# Reading a nanobody interface, one mutant at a time

The target is a TfoX N-terminal domain-containing protein from Alphaproteobacteria, possibly one domain of a longer chain.

Target sequence: MDDAAIQDLFEGIGQVRTRRMFSGCGVFVGDACFALALRGELYLKVDAASEALFRAAGSTPFTYSRQGREVSLAFWRLPDEALDEPDAAARWGRIALDAARRAKAAKHKPARRPAGRVSAGRASRR

The binder is a nanobody, a single antibody domain that reaches its target mostly through three loops, CDR1, CDR2 and CDR3. Numbering simply runs along each chain.

Starting nanobody: QVQLVETGGGLVQPGGSLKLSCAASGSSSELNFHGWYRQAPGKQRELVATMLYDAYAKSEDSVKGRFTISRDNAKNTVYLQMNSLKPEDTAVYYCNAYDIDRSYDDYWGQGTQVTVSS

Predicted complex (target, then binder):
Amino acid sequence: MDDAAIQDLFEGIGQVRTRRMFSGCGVFVGDACFALALRGELYLKVDAASEALFRAAGSTPFTYSRQGREVSLAFWRLPDEALDEPDAAARWGRIALDAARRAKAAKHKPARRPAGRVSAGRASRR
Amino acid sequence: QVQLVETGGGLVQPGGSLKLSCAASGSSSELNFHGWYRQAPGKQRELVATMLYDAYAKSEDSVKGRFTISRDNAKNTVYLQMNSLKPEDTAVYYCNAYDIDRSYDDYWGQGTQVTVSS
């Protein structure tokens, strides 16, 4: 899928740009990569908040071999309904963009100290 | 933190070969994108070759058939095998890595000079 087709598909979420990766490309809004175009297929960014939606739509993650084992990226196939309906493509694209933005915002920094000792007064957090 | 260190550059005659290494240290196990870039004097940095961890290796058209990216998983090291070197391959070569799934925060090596001179 070329750059013009990608922009047309996601017109409903705004201006996208592409960056070459692996024989395909990453698709961005700003600095958030929300889709990958790989081997003629589109894959959308998925996280814990959106995984059930993609699974219910019959989507599956991109998988690759790593050290002889099958592993997956956090990018799942574009649901088929999005290929024929611009509004559906925009909805799925926004779900993916939100997931990509959550991933950028939720930078995880491992604690170097036992967190329980320092945070004893924070036991009321949900 | 992740650190990338390139080695293997040097001076070589046209038609010669070099193998560049990019060793990763630190918390590098989540990095799944690997690339080699090069920058000649007065030019923009350009992509040379990429791979997804140890799969989907691809070299760009300008070096296709001459340069090959690969990985040694035991050594946590990515390589660029450079054959049939030409004067136009003269550049500083940089390795690049990041985690596609998380933040796209790039890690870059400091570069290694490759000079192909007749």

The modelled site on the target is a patch of strands and loops. Greasy target residues such as M21, F22, F62 and L73 lie among positively charged ones: R19, R20, R39, R66 and K107. The starting nanobody sets F33, L52, Y56 and I100 against the greasy part, and pairs E60, D105 and D106 with R20, K107 and R19.

Nothing here is measured: the structures are computed, and so is each effect, by comparing how a structure prediction model rates the interfaces. Each mutant below is built on the best design so far. Try to answer each question before reading on.

## F33->Y/L52->G/D54->Y

Should F33->Y/L52->G/D54->Y be avoided? Yes, predicted binding drops by a large margin, and the starting design stays the best so far.

F33 is in CDR1, against the target's M21 and F22. L52 and D54 are in CDR2, where L52 touches F22, F62, Y64 and L73, and D54's side chain hydrogen-bonds to the backbone of Q67. In the mutant, the model finds no placement it trusts. One likely factor is L52->G, since glycine has no side chain to cover those greasy residues, but the three mutations can't be separated.

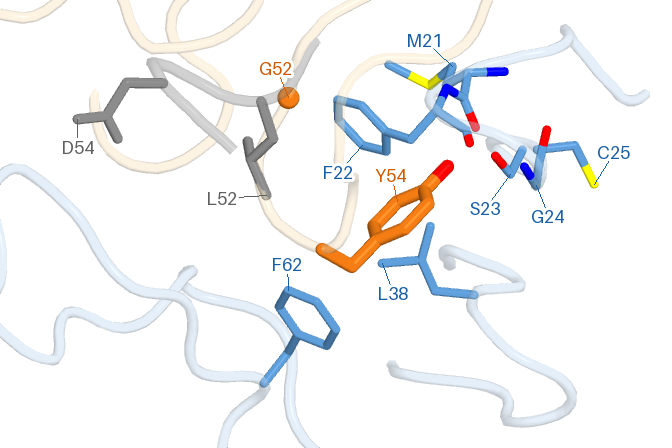
Close-up of D54->Y and L52->G, with the mutant laid onto the earlier pose, near target residues F22, F62 and L38; old side chains are gray, new ones orange and target residues blue. Dashes in these pictures mark polar contacts in a single prediction; the text goes by what most predictions agree on, which may be fewer bonds.

## N32->K/Y98->N

Does N32->K/Y98->N reduce the binder's affinity for the target? No, the prediction leaves it about the same, so the best design so far doesn't change.

N32, in CDR1, only grazes the target's Y64 and L73, and K32 has no lasting contact at all. Y98, in CDR3, lies against R19 and M21, while N98 just brushes M21. Contacts from S29, Y53 and N73 to R66 and Q67 also go, and S103 gains one with K104. Perhaps neither original side chain contributes much here.

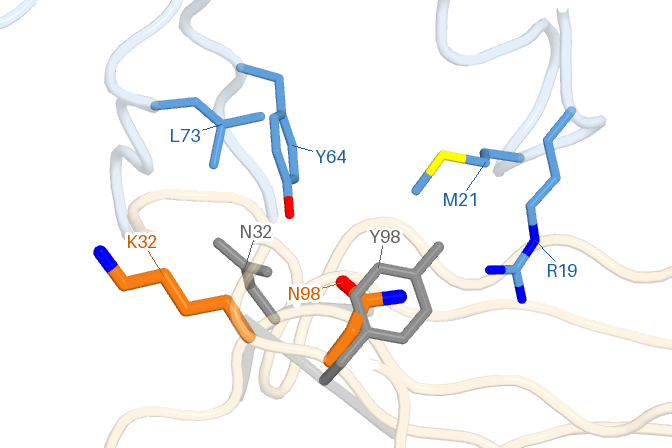
Close-up of Y98->N and N32->K near target residues R19, M21, Y64 and L73.

## F33->Y/Y53->G/D101->S/D106->E

If F33->Y/Y53->G/D101->S/D106->E were made, would you call the result a stronger or weaker binder? Weaker, by a wide margin in the prediction, and the mutant is dropped.

F33 touches M21 and F22, and Y53 in CDR2 covers R66 and Q67. In CDR3, D101 bonds to K45 through its backbone and to the backbone of A74 through its side chain, while D106 forms a salt bridge with R19. None of this survives as a pose the model trusts. D101->S may matter, because serine is shorter and lacks the charge, but the other three mutations could share the blame.

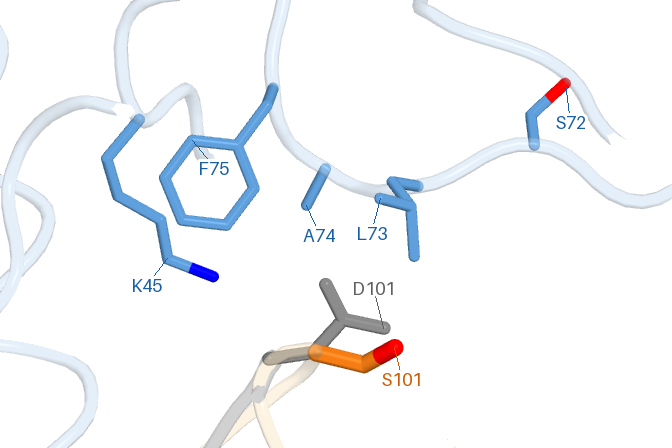
Close-up of D101->S near target residues K45, L73 and A74.

## D101->P/R102->L/Y104->I

Could you say whether D101->P/R102->L/Y104->I is a favourable change for binding the target? No, it is predicted to be strongly unfavourable, and the best design so far stands.

All three positions are in CDR3. D101 holds K45, L73 and A74, R102 has only a glancing touch on A103 and K104, and Y104 rests on C33. The mutant has no reliable pose. Proline can't offer the acidic side chain that bonds to A74's backbone, which is a plausible part of the loss, though not one this trio isolates.

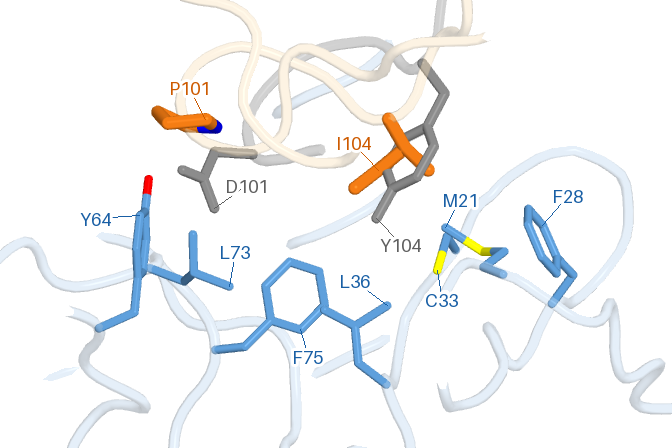
Close-up of D101->P and Y104->I near target residues C33, L73 and M21.

## F33->M/Y56->I/I100->V

Should F33->M/Y56->I/I100->V be avoided? Yes, predicted binding gets worse, so nothing is carried forward.

F33 meets M21 and F22. Y56, in CDR2, lies over R39, F62 and Y64, and I100, in CDR3, sits among M21, F22 and L36. All three replacements are greasy, yet the model can't settle on a pose. Without one, the contacts don't show which mutation does the harm.

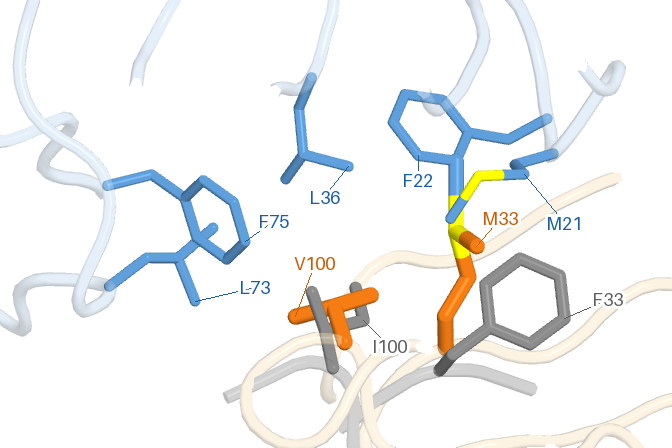
Close-up of I100->V and F33->M near target residues M21, F22 and L36.

## S29->W/A55->Y/I100->K/D105->Q

Does S29->W/A55->Y/I100->K/D105->Q reduce the binder's affinity for the target? Yes, the predicted loss is large, and the best design so far is kept.

S29, in CDR1, bonds to R66 through its backbone, and A55, in CDR2, just reaches S65. I100 lies among greasy M21, F22 and L36, and D105 pairs with K107. The mutant has no dependable pose. I100->K probably hurts by putting a positive charge among greasy residues, but four mutations at once leave the cause open.

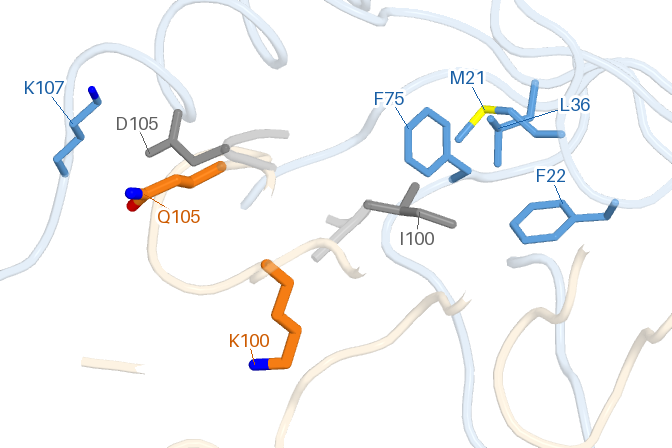
Close-up of I100->K and D105->Q, with the mutant laid onto the earlier pose, near target residues M21, F22 and K107.

## F33->W/D54->N

If F33->W/D54->N were made, would you call the result a stronger or weaker binder? Weaker, the model predicts, and the mutant is set aside.

W33 keeps M21 and F22 and adds R19. N54, though, loses D54's bond to the backbone of Q67 and only grazes S65. N73 also leaves Q67, while D105 gains a salt bridge with K104. The lost hold on Q67 is the likelier reason, since W33 loses no contact, but the two mutations aren't tested apart.

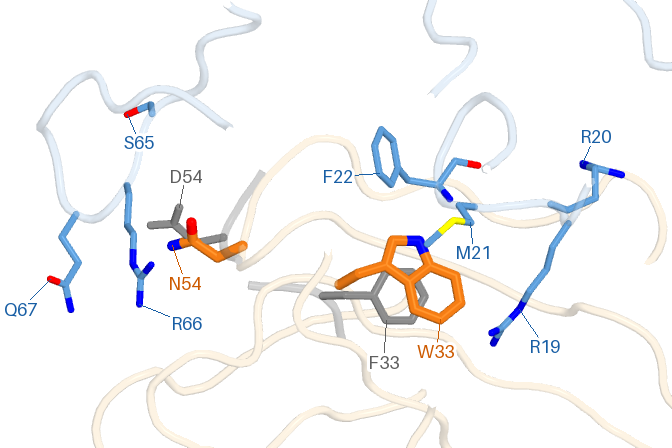
Close-up of F33->W and D54->N near target residues M21, F22, S65 and Q67.

## Y56->I/I100->V

Sorry to interrupt, but is Y56->I/I100->V a favourable change for binding the target? No, the prediction is strongly unfavourable, and the best design so far remains.

This pair appeared earlier together with F33->M. Here F33 is intact, and the fall is larger, so F33->M isn't needed for the damage. Again the contacts with R39, F62 and Y64 at position 56, and with M21, F22 and L36 at position 100, give way to an unsettled pose. Valine is smaller than isoleucine and may cover the greasy patch less well, though Y56->I could be just as responsible.

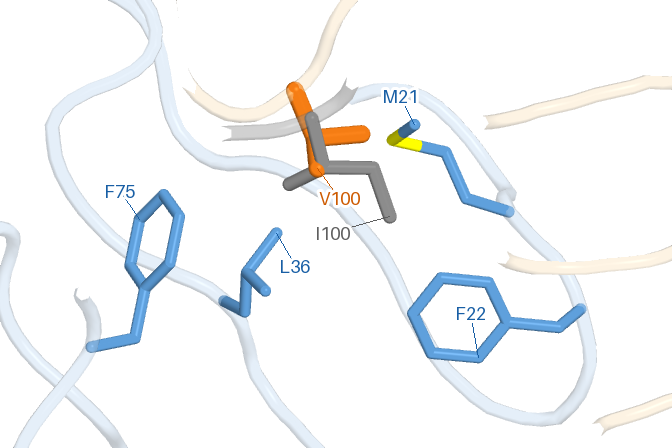
Close-up of I100->V near target residues M21, F22, L36 and F75.

## L52->Y/D54->Y/K58->R/I100->M

Should L52->Y/D54->Y/K58->R/I100->M be avoided? Yes, predicted binding drops sharply, and none of the four is kept.

L52 covers F22, F62, Y64 and L73, D54 bonds to Q67's backbone, K58 at the end of CDR2 touches S23, and I100 meets M21, F22 and L36. The model can't place the mutant with confidence. D54->Y, also present in an earlier failure, trades a small acid for a bulky ring, which may be one cause among several.

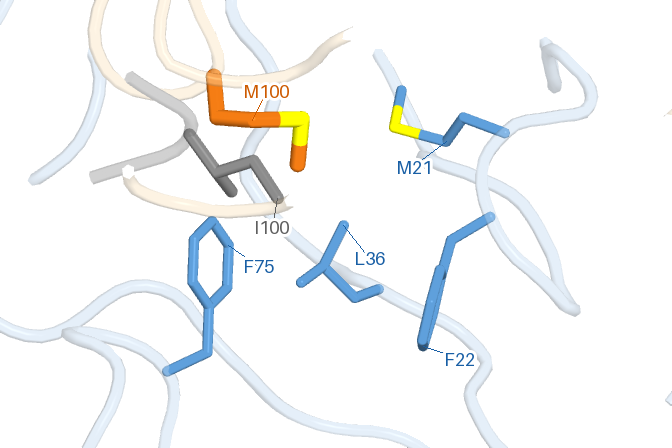
Close-up of I100->M near target residues M21, F22, L36 and F75.

## F33->W/Y56->Q

Does F33->W/Y56->Q reduce the binder's affinity for the target? No, it is predicted to stay about the same, and the best design so far is unchanged.

W33 still covers M21 and F22. Q56 gives up most of Y56's contact, only skimming F62, T63 and Y64. The whole pose shifts: L47 reaches F22, A55 reaches S65 and Y98 hydrogen-bonds to R19, while L52 leaves L73. These new contacts may offset the weaker one at position 56.

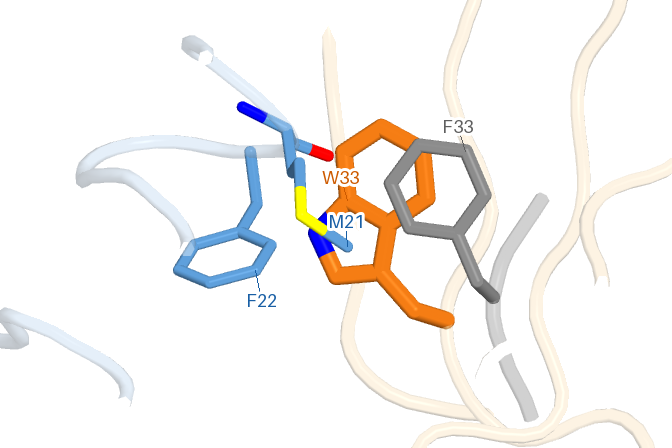
Close-up of F33->W near target residues M21 and F22.

## Y53->S/Y98->N/S103->A

If Y53->S/Y98->N/S103->A were made, would you call the result a stronger or weaker binder? Neither; the prediction is comparable to before, and the mutant isn't carried forward.

S53 swaps Q67 for Y64 and hydrogen-bonds to R66. N98 only brushes R19. A103 keeps the bond to K104, as might be expected when that bond comes from the binder's backbone rather than its side chain, and also touches K107. Elsewhere, D54, Y56 and Y104 gain contacts, while I100 and D101 each lose one.

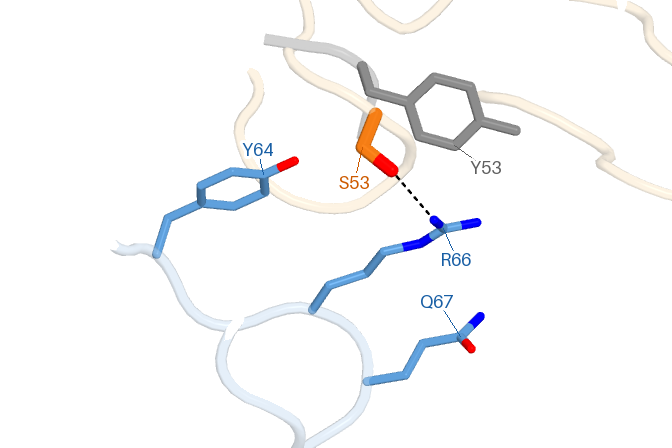
Close-up of Y53->S near target residues Y64, R66 and Q67.

## A55->L/Y104->H

Could you tell me whether A55->L/Y104->H is a favourable change for binding the target? No, it is predicted to be strongly unfavourable, and the best design so far holds.

A55 barely reaches S65, and Y104 rests on C33. With both replaced, no trustworthy pose remains. Histidine is more polar than tyrosine and may suit this greasy neighbourhood less, but the larger side chain at position 55 is an equally open suspect.

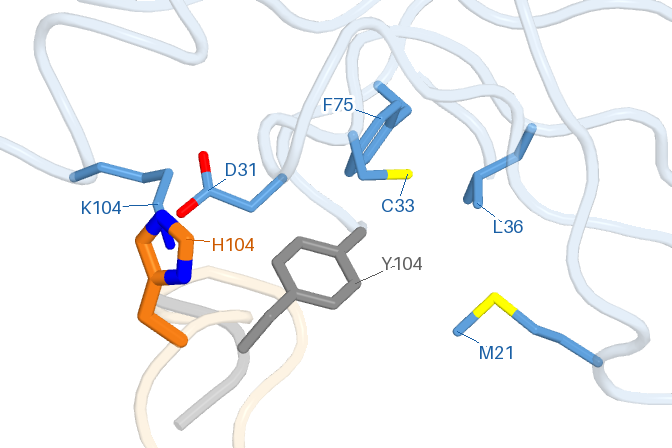
Close-up of Y104->H, with the mutant laid onto the earlier pose, near target residues C33, M21 and K104.

## K58->Y/D106->E

Should K58->Y/D106->E be avoided? No, it improves predicted binding, and this mutant becomes the best design so far.

K58 touches only S23. Y58 keeps S23, adds F22 and hydrogen-bonds to R20. E106 keeps D106's salt bridge with R19. Y37 also gains a bond to R19, while I100 leaves M21. A likely reason is that K58->Y removes a positive charge close to the target's own positive R20, though D106->E could contribute.

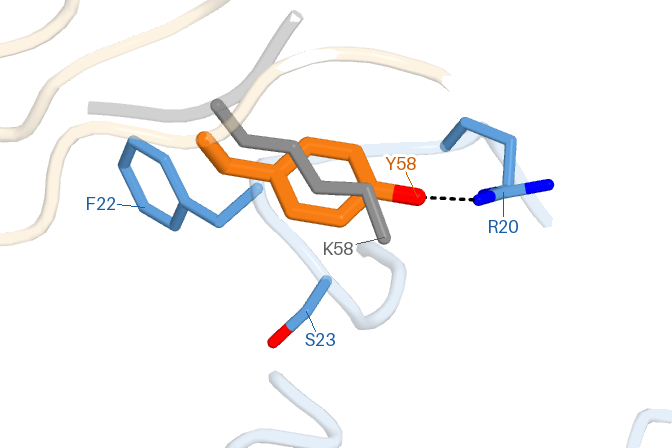
Close-up of K58->Y near target residues R20, F22 and S23.

## Y53->G/I100->L/Y104->F

Does Y53->G/I100->L/Y104->F reduce the binder's affinity for the target? No, the model predicts that it raises it, and all three mutations join the best design so far.

G53 gives up Y53's contacts with R66 and Q67. L100 keeps F22, trades F75 for L73 and bonds to K45 through its backbone. The big change is at position 104: Y104 has no lasting contact in the previous best, whereas F104 meets M21, F28, C33, L36 and F75. A purely greasy ring probably suits these neighbours, though the three mutations arrive together. In CDR1, L31 and N32 also gain bonds to R66 and Y64.

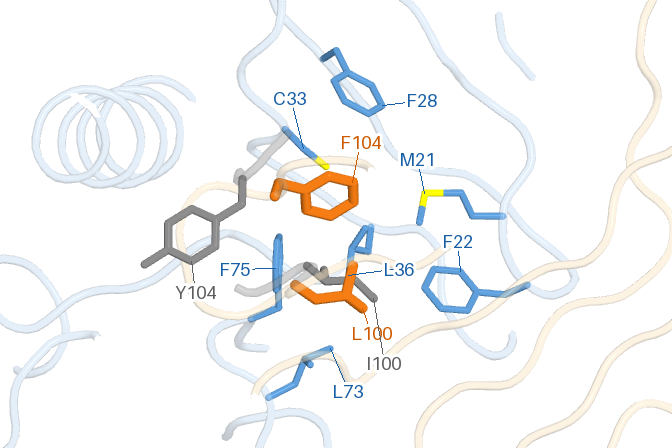
Close-up of Y104->F and I100->L, with the old binder laid onto the new pose, near target residues M21, F28, C33 and L73.

## L31->I/R102->G/S103->P/D105->T

If L31->I/R102->G/S103->P/D105->T were made, would you call the result a stronger or weaker binder? Stronger, according to the prediction, and the mutant takes over as the best design so far.

I31, G102 and P103 keep their predecessors' contacts: backbone bonds to R66, K45 and K104, plus P103's touch on K104 and K107. T105 loses D105's salt bridges with K104 and K107. D101 regains L73, but F104 lets go of L36 and F75. These contacts don't explain the gain.

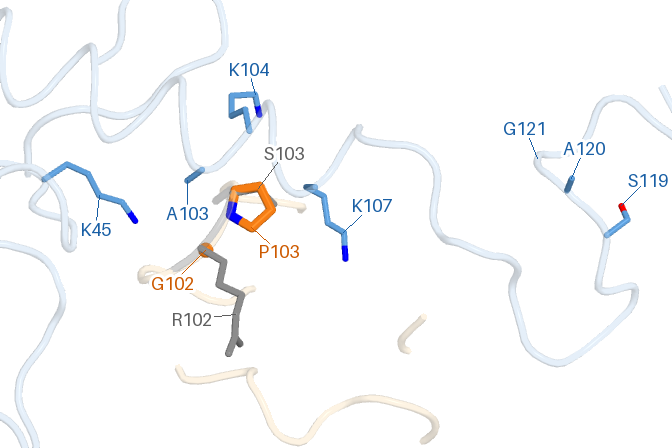
Close-up of S103->P and R102->G near target residues K45, K104 and K107.

## S29->D/Y56->F

One more favour: is S29->D/Y56->F a favourable change for binding the target? It is predicted to be neutral, neither favourable nor harmful, so the best design so far stays as it is.

D29 keeps the backbone bond to R66. F56 still covers R39 and F62 and adds L38, which fits a greasier ring. T50 gains a bond to M21's backbone, while L100 loses F22. The gains and losses may roughly cancel.

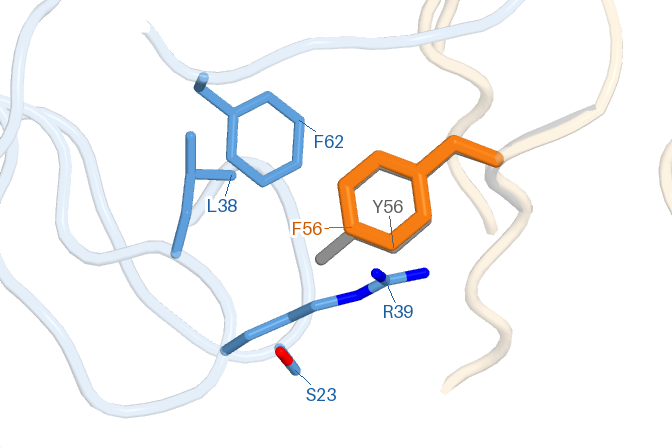
Close-up of Y56->F near target residues L38, R39 and F62.

## The best design overall

The overall best is the mutant that added L31->I/R102->G/S103->P/D105->T. Its predicted binding is far better than the starting design's, and the model is confident in its interface.

Final nanobody: QVQLVETGGGLVQPGGSLKLSCAASGSSSEINFHGWYRQAPGKQRELVATMLGDAYAYSEDSVKGRFTISRDNAKNTVYLQMNSLKPEDTAVYYCNAYDLDGPFTEYWGQGTQVTVSS

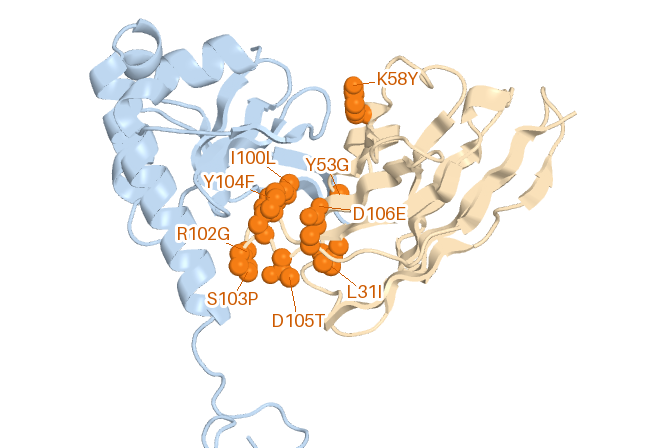
The whole final complex, with the target in pale blue, the binder in pale orange and the side chains that differ from the start as orange spheres.

## What this target wants from a binder

The predictions favor a greasy centre. F33 covers M21 and F22; tryptophan keeps those contacts, but no replacement at this position brings a gain. L52 reaches F62, Y64 and L73, and both mutants that change it fail, always alongside other mutations. At position 100, leucine appears in an improved mutant, while valine, methionine and lysine appear only in failures. At 104, phenylalanine is favored, while isoleucine and histidine sit in losing groups.

Around that centre, the predictions favor acids that match the target's positive charges and exposed backbone. E60 pairs with R20, and position 106 pairs with R19 as either aspartate or glutamate. D54 and D101 bond to the backbone of Q67 and A74, and every mutant that changes either one does worse, though never as a single mutation. Not every salt bridge is essential: D105->T sits within an improvement.

At position 58, tyrosine looks better than a positive side chain facing R20. Positions 56 and 98 are more forgiving, since Y56 gives way to glutamine or phenylalanine, and Y98 to asparagine, in mutants that come out level. Position 53 depends on its context, as glycine appears in both a failure and a gain. Larger side chains at A55 are best treated with caution, as both mutants that carry them fail, again in company.